Designing a nanobody against a DUF6378 domain-containing protein

The target is a DUF6378 domain-containing protein: MDKTEILRTANEYICNDRASTHGEAENNFTNISRLWSAYLNHPVTPQDVAILMVLLKVVRFKGNPSHVDNAIDMCGYSALAGEIGQSSETRMGVGK

The starting nanobody, numbered sequentially like the target, is: QVQLVESGGGLVQAGGSLRLSCAASGFTNRIREMGWYRQAPGKEREFVAAISRISGSTYYADSVKGRFTISRDNAKNTVYLQMNSLKPEDTAVYYCAVYVPIPGFPDFYKVYWGQGTQVTVSS

Every structure and binding effect described here is a computational prediction rather than a measurement.

How does S55R+G104A affect the predicted thermodynamic favourability of binding, with the starting nanobody as the baseline?

Result: It goes down, so the baseline stays. The binder's Ser55 (CDR2) grazes target His67, Val68 and Asp69, while its Gly104 (CDR3) skims target Tyr13, Ile14, Ala25, Phe29 and Leu80. The mutant cannot be placed reliably. Either enlargement might crowd the interface, but their effects are not separable.

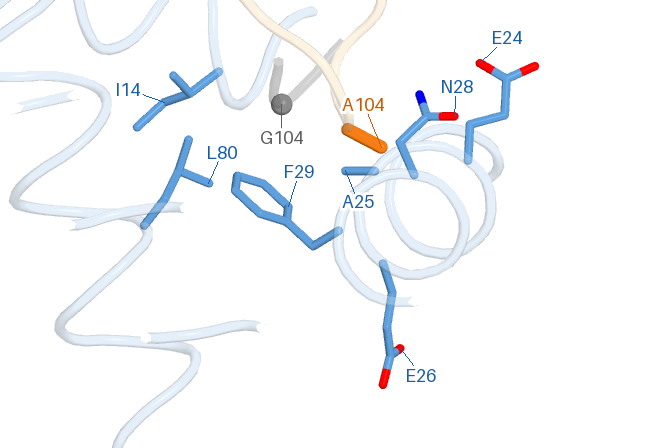
G104A overlaid on the baseline pose near target Ile14, Ala25 and Phe29, with the old side chain gray, the new one orange and target residues blue. Each close-up shows one of several predicted models, with close polar atoms joined by dashes; only those that persist from model to model count as bonds in the text.

If G104H were made, would predicted binding suffer?

Result: Yes, it would suffer, and no dependable pose emerges. Histidine puts a ring where glycine has no side chain. This CDR3 position may need glycine's small size or its backbone freedom.

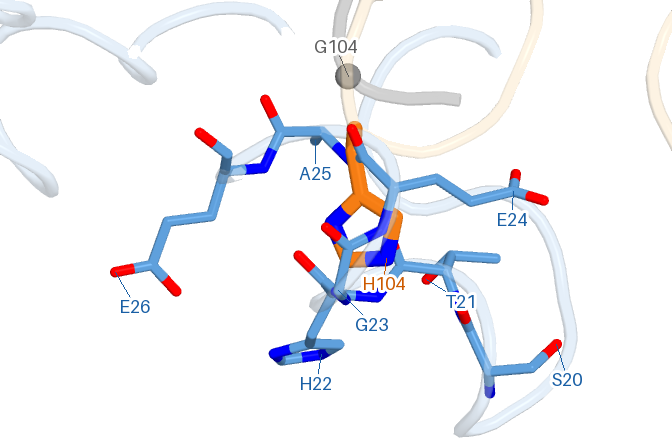
G104H overlaid on the baseline pose near target His22, Glu24 and Ala25.

True or false: F105Y+P106N is predicted to outperform the baseline.

Result: False, it is predicted to underperform, and its placement is uncertain. In the baseline's CDR3, Phe105 nestles among target Phe29, Ile32, Val49, Met53 and Tyr77, and Pro106 rests on target Ile14 and Tyr77. Both substitutions bring polar groups to a largely hydrophobic surface, which may be costly.

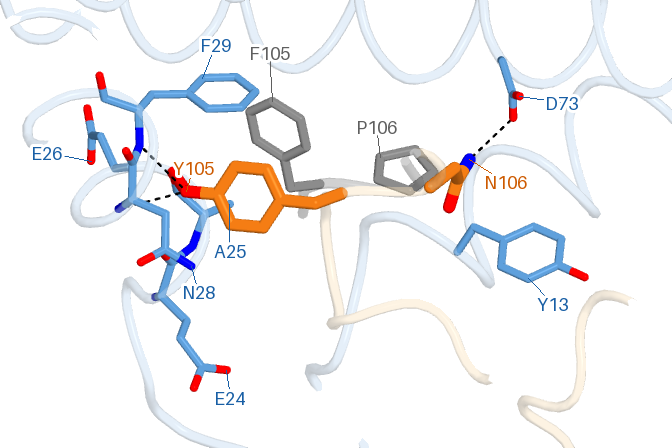
F105Y+P106N with target Tyr13, Asn28 and Phe29.

Characterise the predicted effect of R32Y on binding.

Result: Unfavourable, with no trustworthy pose. The binder's Arg32 (CDR1) lies against target Tyr13 and forms a salt bridge with target Asp73. Tyrosine offers packing surface but no positive charge, suggesting that the charge matters.

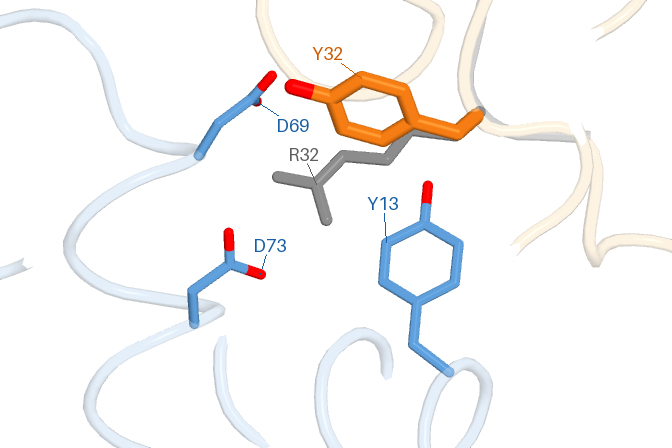
R32Y overlaid on the baseline pose near target Tyr13, Asp69 and Asp73.

Would F105W+F108Y be expected to outcompete the baseline for the target?

Result: No, plausibly it would lose. The binder's Phe105 occupies the hydrophobic patch, and Phe108, also in CDR3, leans on target Ile32. Tryptophan's bulk or tyrosine's hydroxyl could disturb this fit, but the mutant's pose is too uncertain to tell.

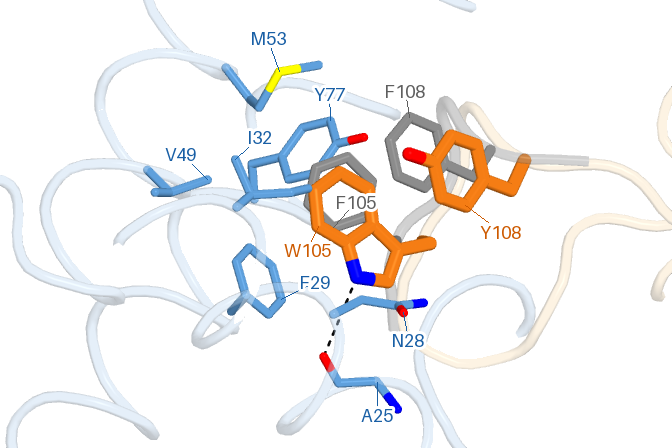
F105W+F108Y with target Phe29, Ile32, Met53 and Tyr77.

If S55G were the only difference from the baseline, would predicted binding remain the same?

Result: No, it would decrease, and the complex is no longer modelled convincingly. Ser55's faint contact with target His67, Val68 and Asp69 hardly explains this. Glycine may loosen CDR2 or remove a useful hydroxyl.

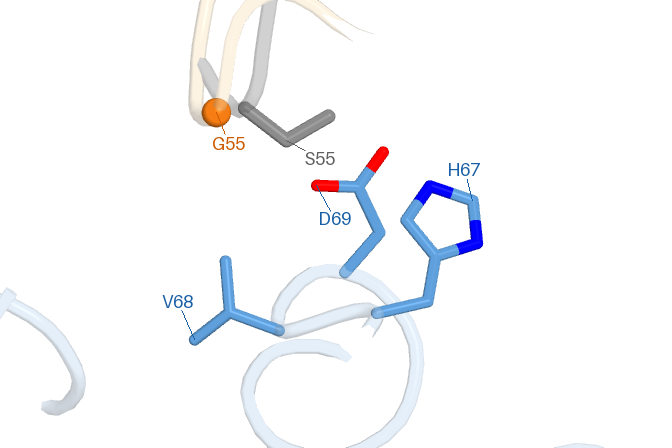
S55G overlaid on the baseline pose near target His67, Val68 and Asp69.

How does P106V+F108V affect the predicted favourability of binding?

Result: It goes down, without a reliable pose. Both binder positions remain hydrophobic, so that property alone seems insufficient. Branched valine may fit target Ile14 and Tyr77 less well than Pro106, or fall short of target Ile32, which Phe108 reaches.

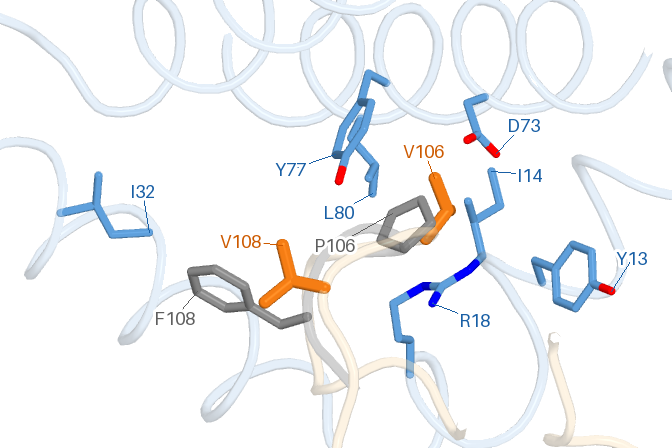
P106V+F108V with target Ile14, Ile32 and Tyr77.

If R32N+F108Y were made, would predicted binding suffer?

Result: Yes, it would suffer, and no clear binding mode is found. Short, neutral asparagine cannot reproduce Arg32's salt bridge to target Asp73. That fits the R32Y outcome, although the hydroxyl added near target Ile32 could also contribute.

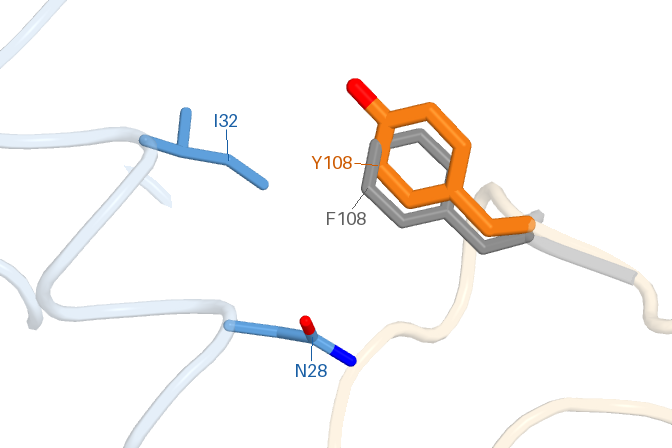
F108Y from this mutant overlaid on the baseline pose near target Asn28 and Ile32.

True or false: E33Y+I54P is predicted to outperform the baseline.

Result: True, it is predicted to do better, and it becomes the baseline. In CDR1, Glu33 has no persistent target contact, whereas Tyr33 brushes target Asp69. In CDR2, Ile54 touches target Met1 and Thr9, whereas Pro54 meets Thr9 and Tyr13. The binder's Ile31 backbone gains a hydrogen bond to target Tyr13, and its Ser57 and Tyr59 settle against target His67. Removing a negative charge near Asp69 may help, as may stiffening CDR2, but neither substitution is tested alone.

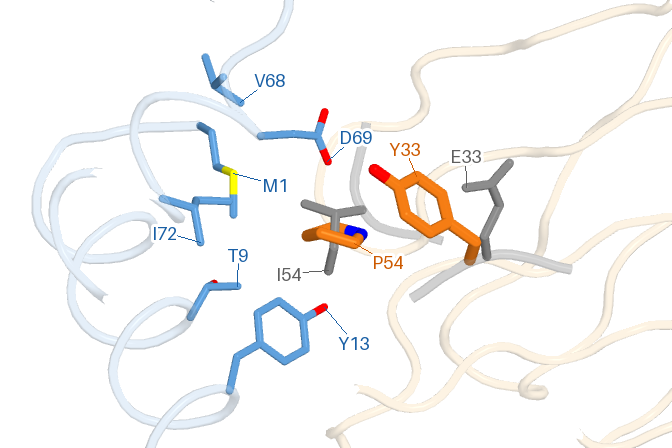
E33Y+I54P with target Thr9, Tyr13 and Asp69.

Characterise the predicted effect of R32L+P103H on binding.

Result: Strongly unfavourable, with no credible pose. In this baseline, Arg32 forms salt bridges with target Asp69 and Asp73, which leucine cannot do. Histidine also replaces the rigid CDR3 residue Pro103, which rests on target Asn16, so either substitution could be responsible.

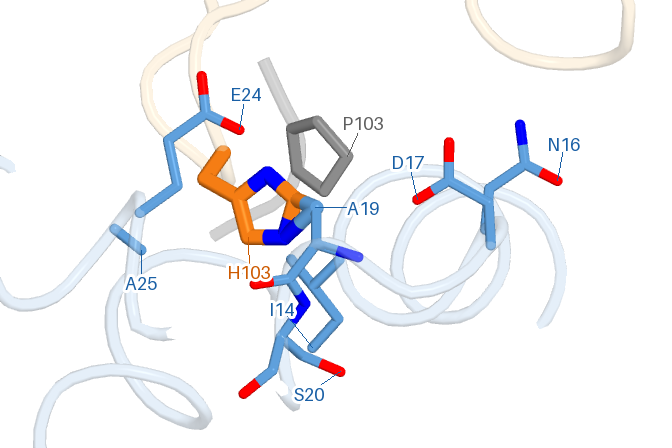
P103H from this mutant with target Ile14, Asn16 and Asp17.

Would P106W+D107I be expected to outcompete the baseline?

Result: No, plausibly it would lose. The binder's Pro106 touches target Tyr77; Trp106 also reaches Tyr13 and Ile14, and its backbone hydrogen-bonds to Tyr77. Next along CDR3, Ile107 sits against target Met53, Leu56, Lys57 and Tyr77, but gives up Asp107's salt bridge to Lys57 and hydrogen bonds to Tyr77. The binder's Phe108 also leaves target Ile32. The added packing apparently does not repay these losses.

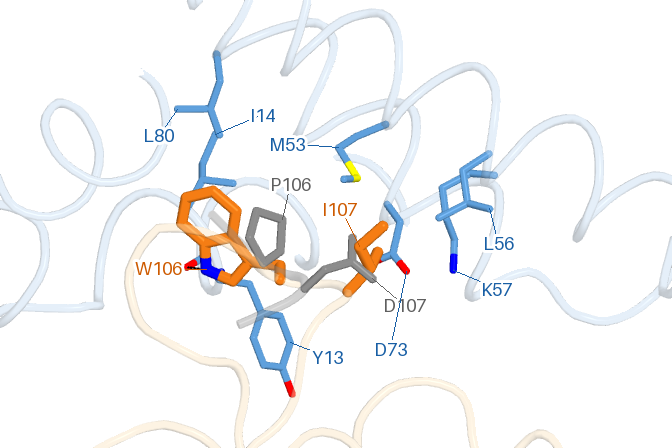
P106W+D107I with target Tyr13, Ile14, Met53 and Lys57.

If R30W+R32F were the only difference from the baseline, would predicted binding remain the same?

Result: No, it would fall sharply, leaving the pose unresolved. The binder's Arg30 hydrogen-bonds to the backbone of target Glu12, and Arg32 pairs with target Asp69 and Asp73. Neutral aromatics probably suit this acidic surface poorly.

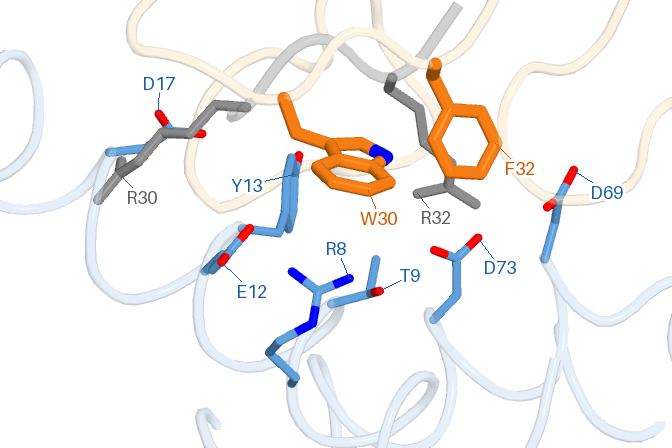
R30W+R32F with target Glu12, Tyr13, Asp69 and Asp73.

How does P101K+P106A affect the predicted favourability of binding?

Result: It goes down. In CDR3, Lys101 keeps proline's contact with target Tyr13 and adds a salt bridge to target Asp73. Ala106 still touches target Tyr77 and gains a backbone hydrogen bond to it. However, the binder's Pro54, Tyr59 and Phe105 lose their packing on target Thr9, His67 and Tyr77, respectively. Replacing both prolines may relax the loop and shift the fit.

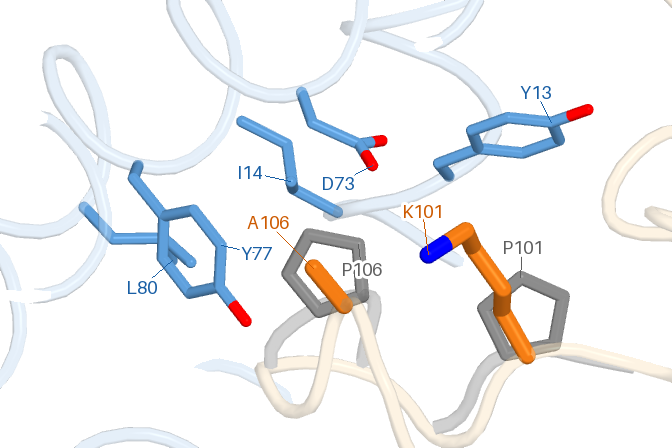
P101K+P106A with target Tyr13, Asp73 and Tyr77.

If D107S were made, would predicted binding suffer?

Result: Yes, it would suffer. Ser107 hydrogen-bonds to target Lys57, but Asp107's salt bridge and its hydrogen bonds to target Tyr77 disappear. The binder's Phe105 also loses Tyr77, and Phe108 trades target Ile32 for Met53. Aspartate thus seems worth keeping despite the like charge of nearby target Asp73.

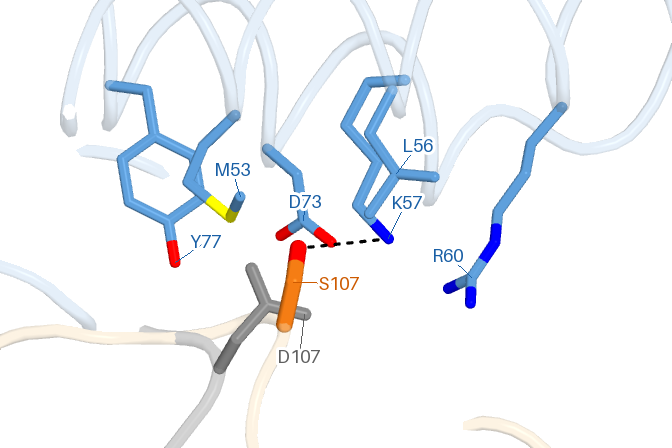
D107S with target Met53, Lys57, Asp73 and Tyr77.

True or false: N29S+P106L is predicted to outperform the baseline.

Result: True, it is predicted to come out ahead, and both substitutions join the baseline. Neither Asn29 nor Ser29 in CDR1 holds a lasting target contact. Leu106 extends proline's packing on target Tyr77 to Ile14, Asp73 and Gly76, and its backbone hydrogen-bonds to Tyr77. The binder's Arg30 gains a hydrogen bond to target Tyr13's backbone, and the Pro103 backbone gains one to target Asn28, although Phe108 loses target Ile32. Leucine's reach is a plausible explanation, but its effect is not isolated.

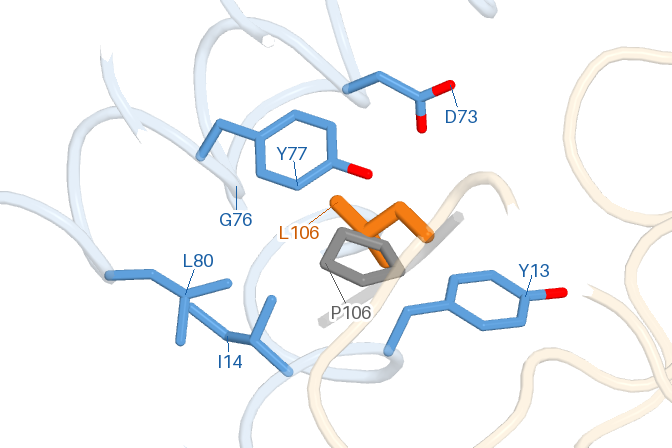
P106L from this mutant with target Ile14, Asp73, Gly76 and Tyr77.

Characterise the predicted effect of I102D on binding.

Result: Favourable, and the substitution is kept. Ile102 in CDR3 has no stable target contact, and Asp102 only grazes target Tyr13 and Asn28. Elsewhere, the binder's Ser29 gains a hydrogen bond to target Glu12 and Pro54 meets target Ile72, while Arg30 loses its bond to target Tyr13 and Arg32 its bonds to target Asp69. These contacts do not clearly explain the gain.

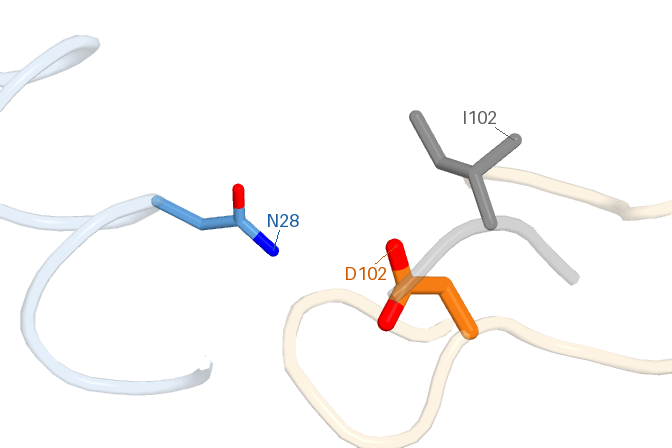
I102D beside target Asn28.

The best design overall carries N29S+E33Y+I54P+I102D+P106L. It is predicted to bind far better than the starting nanobody, with a confidently modelled interface.

Its sequence is: QVQLVESGGGLVQAGGSLRLSCAASGFTSRIRYMGWYRQAPGKEREFVAAISRPSGSTYYADSVKGRFTISRDNAKNTVYLQMNSLKPEDTAVYYCAVYVPDPGFLDFYKVYWGQGTQVTVSS

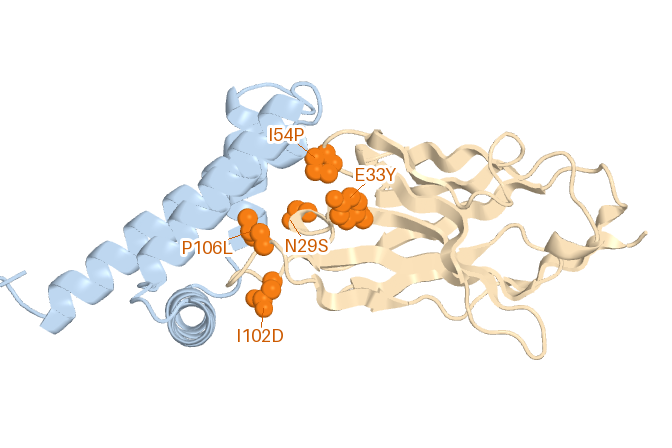
The final complex, with the target pale blue, the binder pale orange and side chains that differ from the start as orange spheres.

Against this target, the predictions favour a CDR3 that covers the hydrophobic helical surface. Phe105 lies against target Phe29, Ile32, Met53 and Tyr77, Leu106 against Tyr13, Ile14, Gly76 and Tyr77, and Phe108 against Ile32. Charged partners flank this core, with the binder's Arg32 pairing with target Asp73 and its Asp107 with target Lys57.

Around the edge, the predictions favour polar side chains. The binder's Ser29 and Arg30 hydrogen-bond to target Glu12 and Asn16, respectively, Ser52 and Ser55 to target Asp69, and Ser57 to target His67. They also favour Asp102 and the combination of Tyr33 with Pro54.

The predictions argue against enlarging the binder's Gly104, replacing Ser55, or removing the charge at 32 or 107. Mutants altering Pro101, Pro103, Phe105 or Phe108 also fare worse, though always with a second substitution present. Extra packing or a new salt bridge is no guarantee of better predicted binding when established contacts are lost.